# Designing a minibinder against a deazaflavin-dependent oxidoreductase

A tryptophan, set in a helix beside a pair of strands, was the most distinctive residue of this binding site. The target was a nitroreductase family deazaflavin-dependent oxidoreductase from Actinomycetes, possibly one domain of the protein, and the binder had 79 residues. All structures and effects on binding described here came from computational prediction, with none measured in a laboratory.

Target sequence: MNVFRAANGYVVALTYGPDADWVKNVLAAGGCQIETRGQVVRTTQPRLVHDERRTSMPFGVRQILSVAGVTEFLFLDRVS

Starting binder: SVTEIVTIRPLPGYPPIALPERPEDKDGYVHRHRAYVFRFEGREVFVLGPPLDASPEEKARHAKFDEAMAKVAAEYEAQ

Here is the predicted structure of the unmutated complex.
């Protein structure tokens, strides 16, 4: 039982826009591997989301992203 | 202390459709960013900072963003 992690996946705020090569490659491949804090996770179902209200972000983060003009987010699901 | 290096690697067997601009990228399109990491509503959230190889000019353009984000991330961790 993997009850110590929420299974809703990942979101990347695209500070440098959705047109970056890595974003295109992840979309075309249908996923990527993310390494963070020494752990590697495999992802699937990448999708670009335009969200002017930045609802996937904590509140303090939303204000900073609004000033920076960031409205594009890459959502990814976990591969269990 | 509130940022991590987040490495994004391609899936095996899927050739890139957009090639890396630099020949030293041996694995194609492995991308490394400093990122601010949060957990929110059951997701792990990555807010990208500049790429690790960003020029001093690129870093300067984002200094206000990084200052603000570091403060929010520090407040988030203090909770």
């Amino acid at each position: 039982m993997n009850v110590f992690r929420a299974a809703n996946g990942y979101v990347v705020a695209l500070t440098y826009g959705p047109d970056a090569d890595w974003v295109k490659n992840v979309l075309a491949a249908g996923g990527c591997q993310i390494e963070t804090r020494g752990q590697v996770v495999r992802t699937t179902q990448p999708r670009l989301v335009h969200d002017e209200r930045r609802t996937s972000m904590p509140f303090g983060v939303r204000q900073i992203l609004s000033v920076a003009g960031v409205t594009e987010f890459l959502f990814l699901d976990r591969v269990s | 202390s509130v940022t991590e290096i987040v490495t994004i690697r391609p899936l095996p067997g899927y050739p890139p459709i957009a090639l890396p601009e630099r020949p030293e990228d041996k694995d194609g399109y492995v991308h490394r960013h400093r990122a601010y990491v949060f957990r929110f509503e059951g997701r792990e959230v990555f807010v990208l900072g500049p790429p690790l190889d960003a020029s001093p000019e690129e870093k300067a353009r984002h200094a206000k963003f990084d200052e603000a984000m570091a403060k929010v991330a520090a407040e988030y961790e203090a909770q």

The binder's first strand paired with the target around Q33 and E35, near the tryptophan, W22. Its third strand paired with the target from G9 to A13, and its helix lay against the target's V61 and I64. Mutations always refer to the binder, and each mutant was built on the running best, initially the starting design.

## The paired strands and neighbouring loops

After E44D/F46Y, the predicted affinity for the target was about the same. Binder Y46 kept the phenylalanine's contacts with the target's Y10, V12, I34 and T36, suggesting room for a hydroxyl. The shorter D44 lost the salt bridge to target R37 but preserved the backbone pairing.

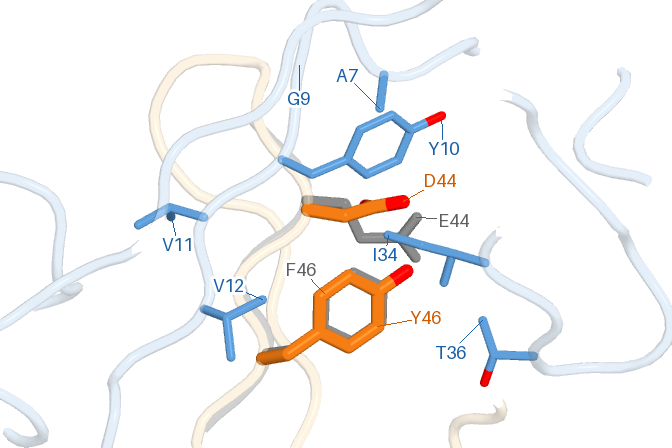
E44D/F46Y beside target Y10, V12, I34 and T36, with old side chains gray, new ones orange and target residues blue. Dashes in these pictures mark polar contacts in a single prediction; the text counts only contacts that most of the models share.

For A18Y/E41Q, the computed change in binding was negligible. The binder's new tyrosine reached the target's K24 and kept the backbone hydrogen bond to N25. Binder Q41 lost the glutamate's backbone bond to target N8, so gains and losses may have been small or may have cancelled.

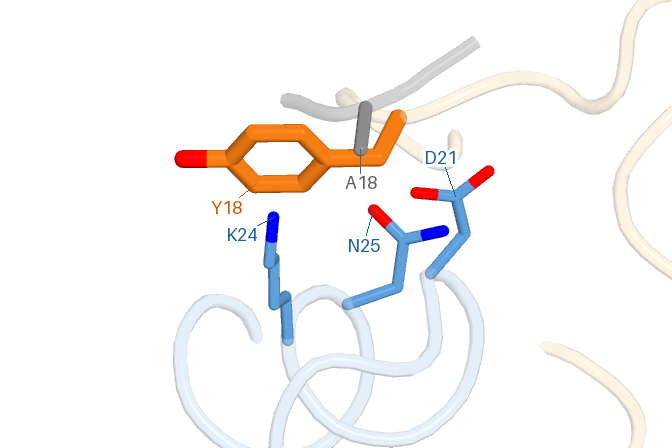
A18Y with target D21, K24 and N25.

With I8L/Y14L, the binder likely ranked alongside the running best in predicted binding. Its L8 still touched the target's W22, though no longer C32, while its L14 gave up the tyrosine's contact with target A29. Neither lost contact appeared essential.

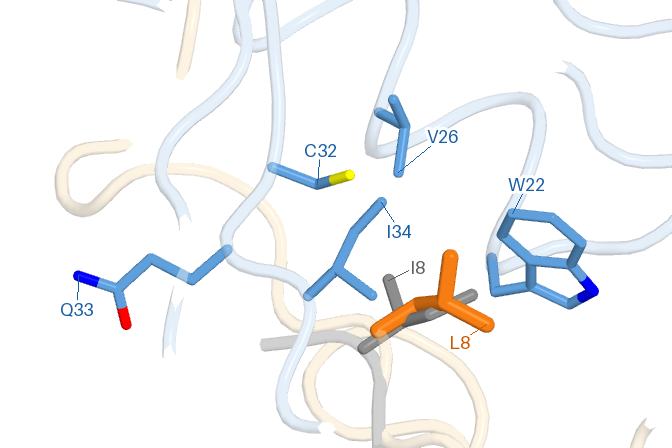
I8L with target W22, V26, C32, Q33 and I34.

## The binder's helix and outer strands

The takeaway for E4V/F65N was that predicted binding deteriorated. Binder F65 had rested among the target's T15, I64, L65 and A68, whereas the small, polar asparagine only grazed I64. Binder V4 also lost the salt bridge to target R37. The vacated hydrophobic patch was the likelier cost, though the two were not separated.

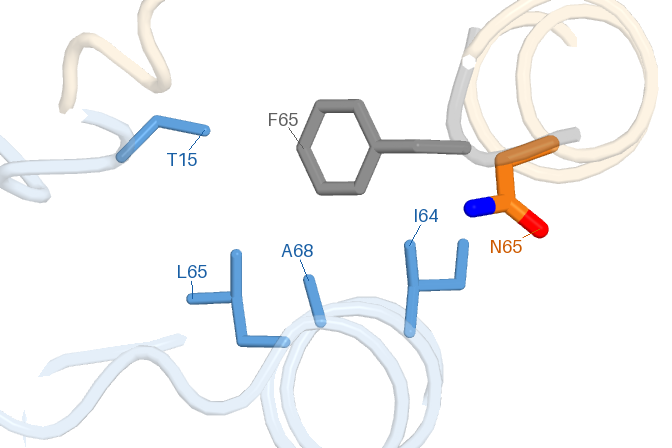
F65N with target T15, I64, L65 and A68.

E4R/F40T seemed not to matter for predicted binding. Binder R4 put a positive charge beside the target's R37, replacing a salt bridge, which hinted that this bridge was dispensable. Binder T40 retained contact with target P58 but lost S56 and M57.

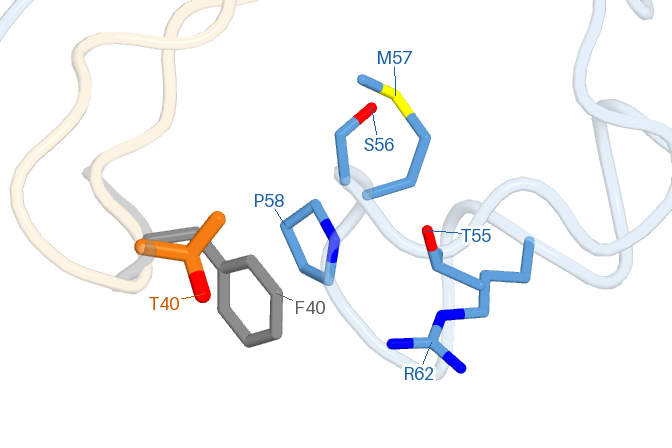
F40T with target T55, S56, M57, P58 and R62.

After H31A/F40R, the predicted affinity was higher, and this mutant became the running best. The binder's R40 kept the phenylalanine's contacts with target S56, M57 and P58 and added a hydrogen bond to the backbone of T55, despite the like charge of nearby R62. Arginine can lay its long stem on a surface while its tip donates hydrogen bonds. The smaller binder A31 still touched target W22, and either mutation could have supplied the gain.

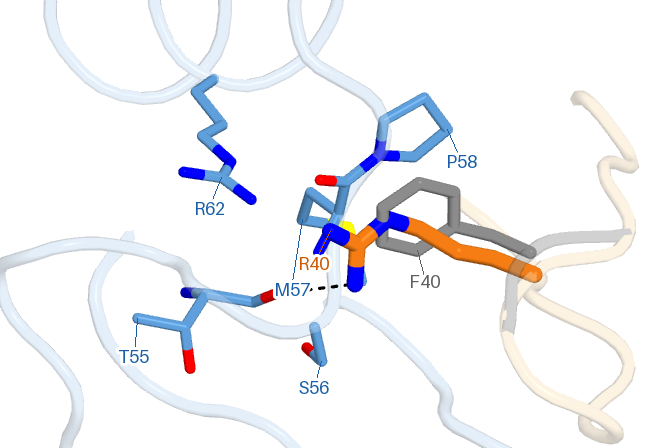
F40R with target T55, S56, M57, P58 and R62.

## Around the target's W22 and its hydrophobic helix

For T7I/Y29G, the computed change in binding was an increase, so both mutations joined H31A/F40R in the running best. Binder I7 kept its backbone bond to target E35 and added side-chain packing there. At binder position 29, tyrosine and glycine alike only brushed the target. Elsewhere, binder I5 gained a backbone bond to target T36, and binder P10 settled against target N25 and V26, although the E4 salt bridge with target R37 disappeared. A strand-favoring isoleucine, the removal of a bulky ring, or both may have seated the first strand more closely.

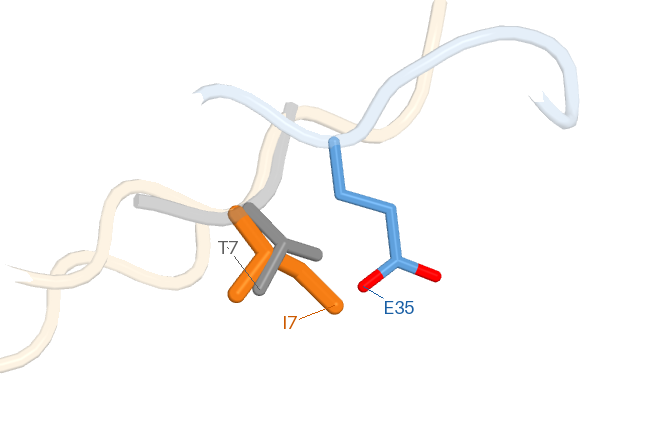
T7I with target E35.

With P10E/R39K, the binder likely ranked below the running best in predicted binding. Its E10 lost the proline's fit against target N25 and V26, and its neighbour L11 lost a backbone bond to target G31. Binder K39 also failed to keep the arginine's hydrogen bond to the backbone of target R5. Either loss could have mattered.

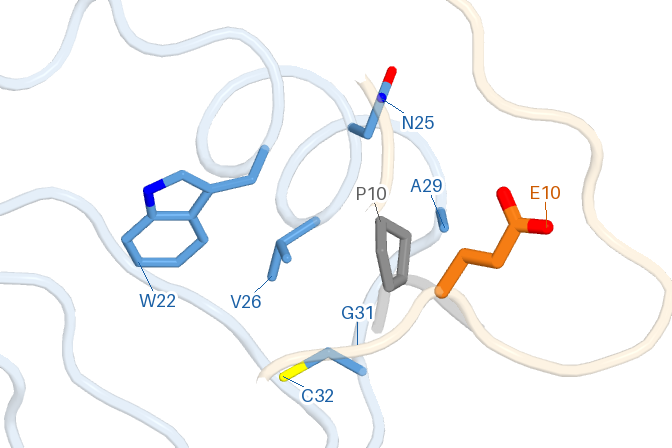
P10E with target W22, N25, V26, A29, G31 and C32.

The takeaway for G29Q/M69E was that predicted binding deteriorated sharply. Binder M69 had lain against the target's V61 and I64, and the glutamate made no lasting contact, plausibly because a charge suits that nonpolar surface poorly. Binder L48 also lost its backbone pairing with target A13. Binder Q29 hardly reached the target, but its share of the loss was unknown.

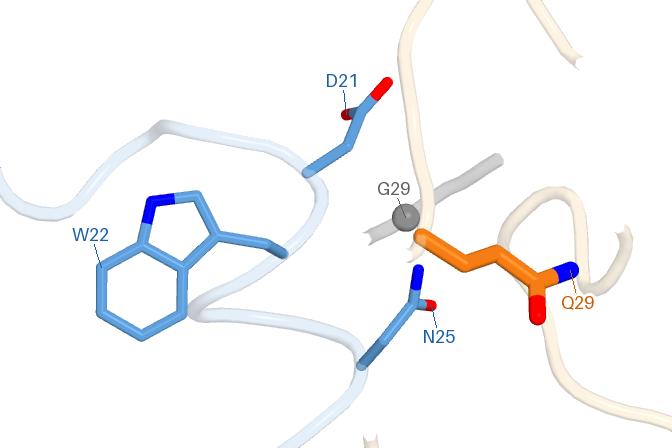
G29Q with target D21, W22 and N25.

F38Y/A68F seemed to hurt predicted binding badly. Binder Y38 still touched target P58 and V61, and binder F68 still touched target I64, so local contacts did not explain the drop. A buried hydroxyl or a crowding ring may have shifted the binder, whose distant P10 lost contact with target N25 and V26.

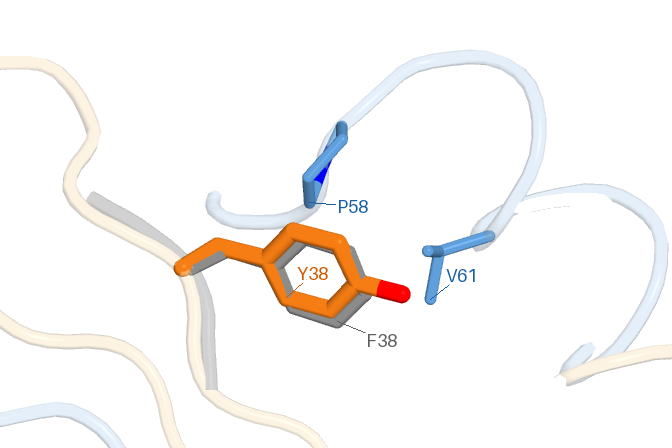
F38Y with target P58 and V61.

## The first strand and its surroundings

After E4L/I8V, the predicted affinity was lower. Binder V8 left the target's W22 and C32 for N25 and V26, which binder P10 no longer touched, and binder L4 lost contact with target R37. The strand appeared to have slipped. Since leucine had been tolerated at position 8 earlier, valine may have been too short.

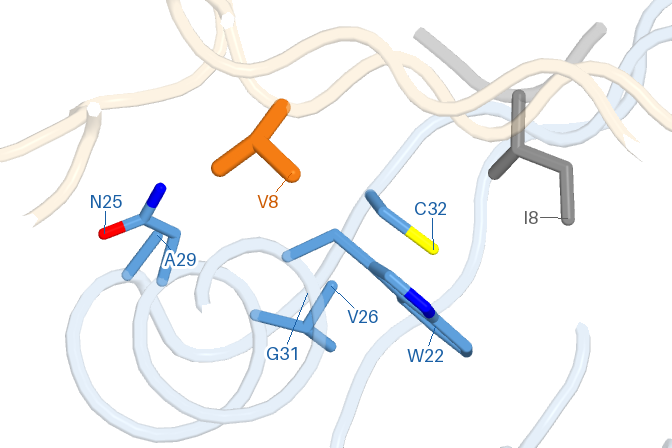
I8V with target W22, N25, V26 and C32, the old binder laid onto the new pose.

For L11A/G29K, the computed change in binding was a decrease. Binder L11 had touched the target's G31, C32 and R42, but the alanine held none of them, and binder K29 only skimmed target E35. The first strand seemed to change register, with binder E4 replacing I5 as the backbone partner of target T36.

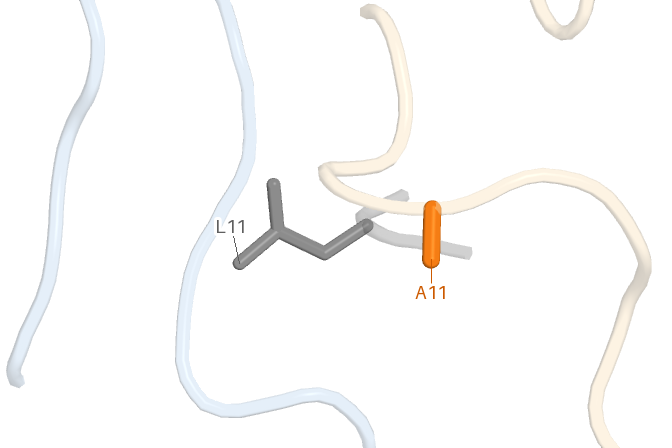
L11A, with the old binder laid onto the new pose and no target residue near enough to draw.

With G29A/G49P, the binder likely ranked below the running best in predicted binding. Its P49 kept the backbone bond to target Y16, while its A29 stayed clear of the target. Binder P10 and L11 lost contacts with target N25, V26 and G31. Both mutations removed a glycine, so restricted backbone geometry was a possible cause.

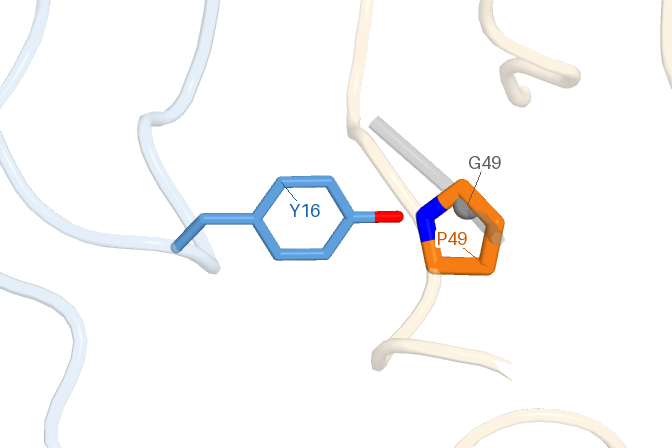
G49P with target Y16.

## The second and third strands and the interface edges

The takeaway for R40I/V45M was that predicted binding deteriorated. Binder I40 could not make the arginine's hydrogen bond to target T55 and touched only P58. Binder M45 kept target M57 but lost V11. Both mutations thinned the contacts in one region, and neither could be singled out.

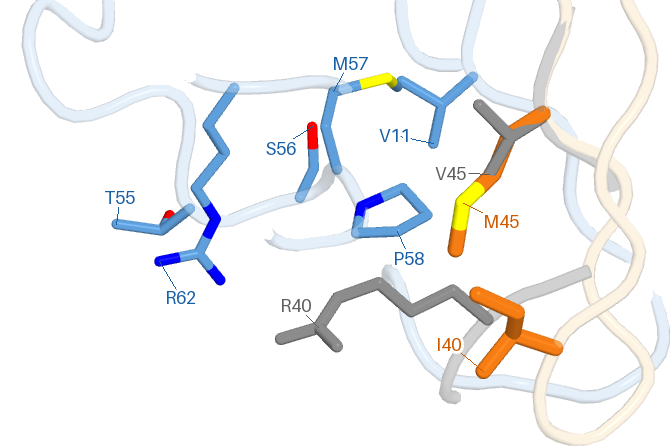
R40I/V45M with target V11, T55, S56, M57, P58 and R62.

I7R/F46V seemed to hurt predicted binding. Binder R7 preserved the isoleucine's contacts with target E35. Binder V46 kept its backbone pairing and its contact with target V12, but no longer reached Y10, I34 or T36. Together with the earlier tolerance of tyrosine, this suggested that the site needed a large ring.

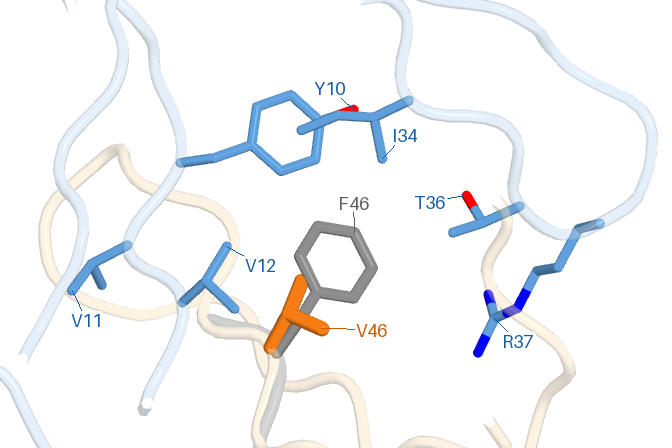
F46V with target Y10, V11, V12, I34, T36 and R37.

After E4K/L11A, the predicted affinity was about the same. Binder K4 still lay against target R37. This time binder A11 kept the backbone bond to target G31, although it lost C32 and R42. The leucine side chain therefore looked dispensable, which pointed to G29K, or its combination with L11A, as the cause of the earlier decline.

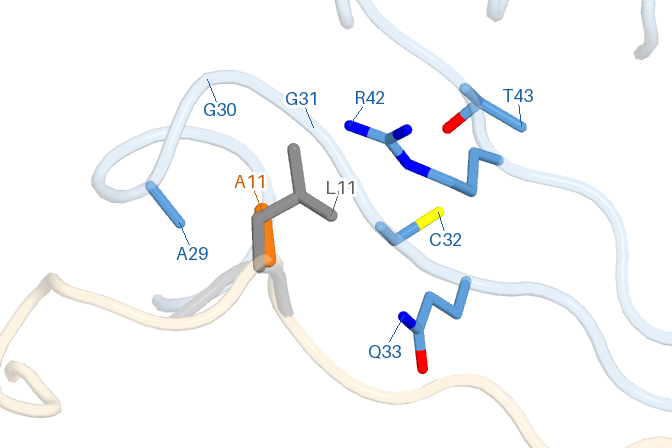
L11A with target G31, C32, Q33 and R42.

For R40L/V72D, the computed change in binding was a decrease. Binder L40 retained target M57 and P58 but lost the hydrogen bond to T55. Binder D72 stayed against target G60 and I64, placing a carboxylate on a nonpolar surface. The missing bond and the cost of stripping water from that charge were both plausible causes.

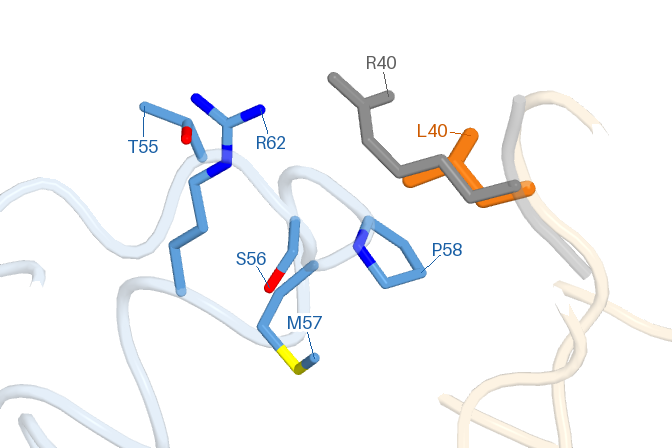
R40L with target T55, S56, M57, P58 and R62.

With I8D/H62F, the binder likely ranked below the running best in predicted binding. Its F62 touched target Y16, as the histidine had. Its D8 abandoned target W22 and C32 and made a backbone bond to Q33, while binder I7 lost its pairing with target E35. Without a hydrophobic anchor, the strand apparently slid out of register.

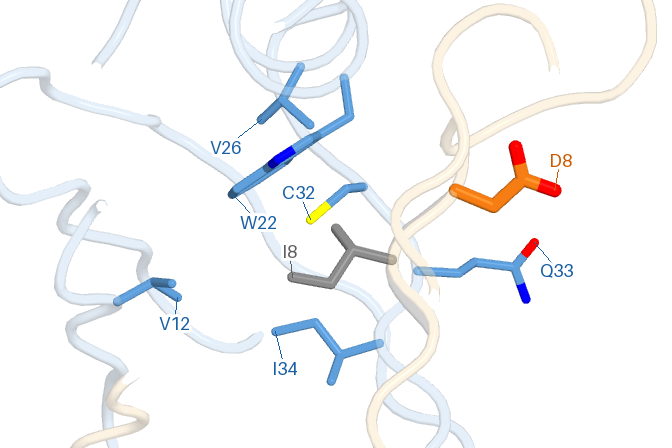
I8D with target V12, W22, V26, C32, Q33 and I34.

The takeaway for I5K/R43I was that predicted binding held steady. Binder K5 kept the backbone bond to target T36. Binder I43 traded the target's G9 and F75 for A6 and removed a positive charge near R47. Binder R40 also lost its contacts, including the bond to target T55, so that bond was apparently not indispensable.

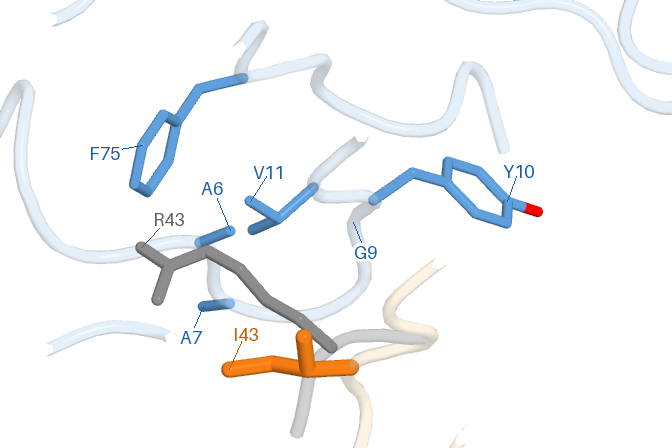
R43I with target A6, A7, G9, Y10, V11 and F75.

## What the target wanted

The best design overall carried T7I/Y29G/H31A/F40R. It ranked far above the starting design in predicted binding, and its interface was modelled with confidence.

Final binder: SVTEIVIIRPLPGYPPIALPERPEDKDGGVARHRAYVFRREGREVFVLGPPLDASPEEKARHAKFDEAMAKVAAEYEAQ

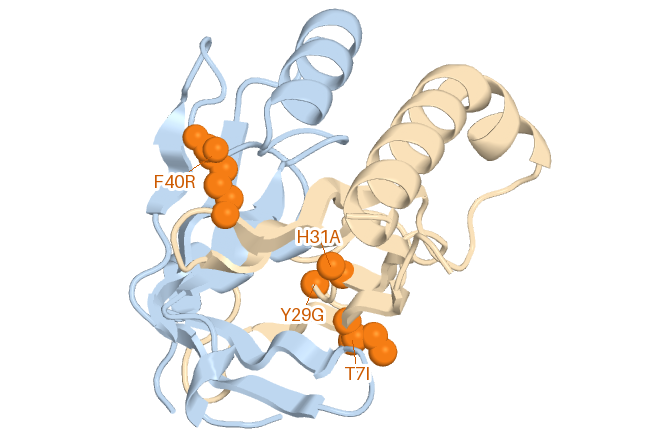
The final complex, with the target pale blue, the binder pale orange and side chains that differ from the start as orange spheres.

The predictions favored two strand pairings held in register: binder residues 5 to 11 along the target's T36 to G31, and 42 to 49 along its N8 to Y16. These appeared to need an isoleucine or leucine at binder position 8, against target W22, and an aromatic ring at 46, among target Y10, V12, I34 and T36. On the binder's helix, the favored designs kept F65, M69 and V72 around target I64, with a small A68 beside them and F38 against target P58 and V61.

The gains came in pairs, A31 with R40 and I7 with G29, so the predictions supported keeping all four, along with the original P10. Binder positions 4, 5, 11, 18, 41 and 43 looked more forgiving, and salt bridges to target R37 seemed optional.

Because mutations came in pairs, the warnings remained inferences. The predictions disfavored polar or charged side chains on the binder's hydrophobic helix face, shorter side chains at 8 or 46, added bulk at 38 and 68 together, and replacement of the glycines at 29 and 49.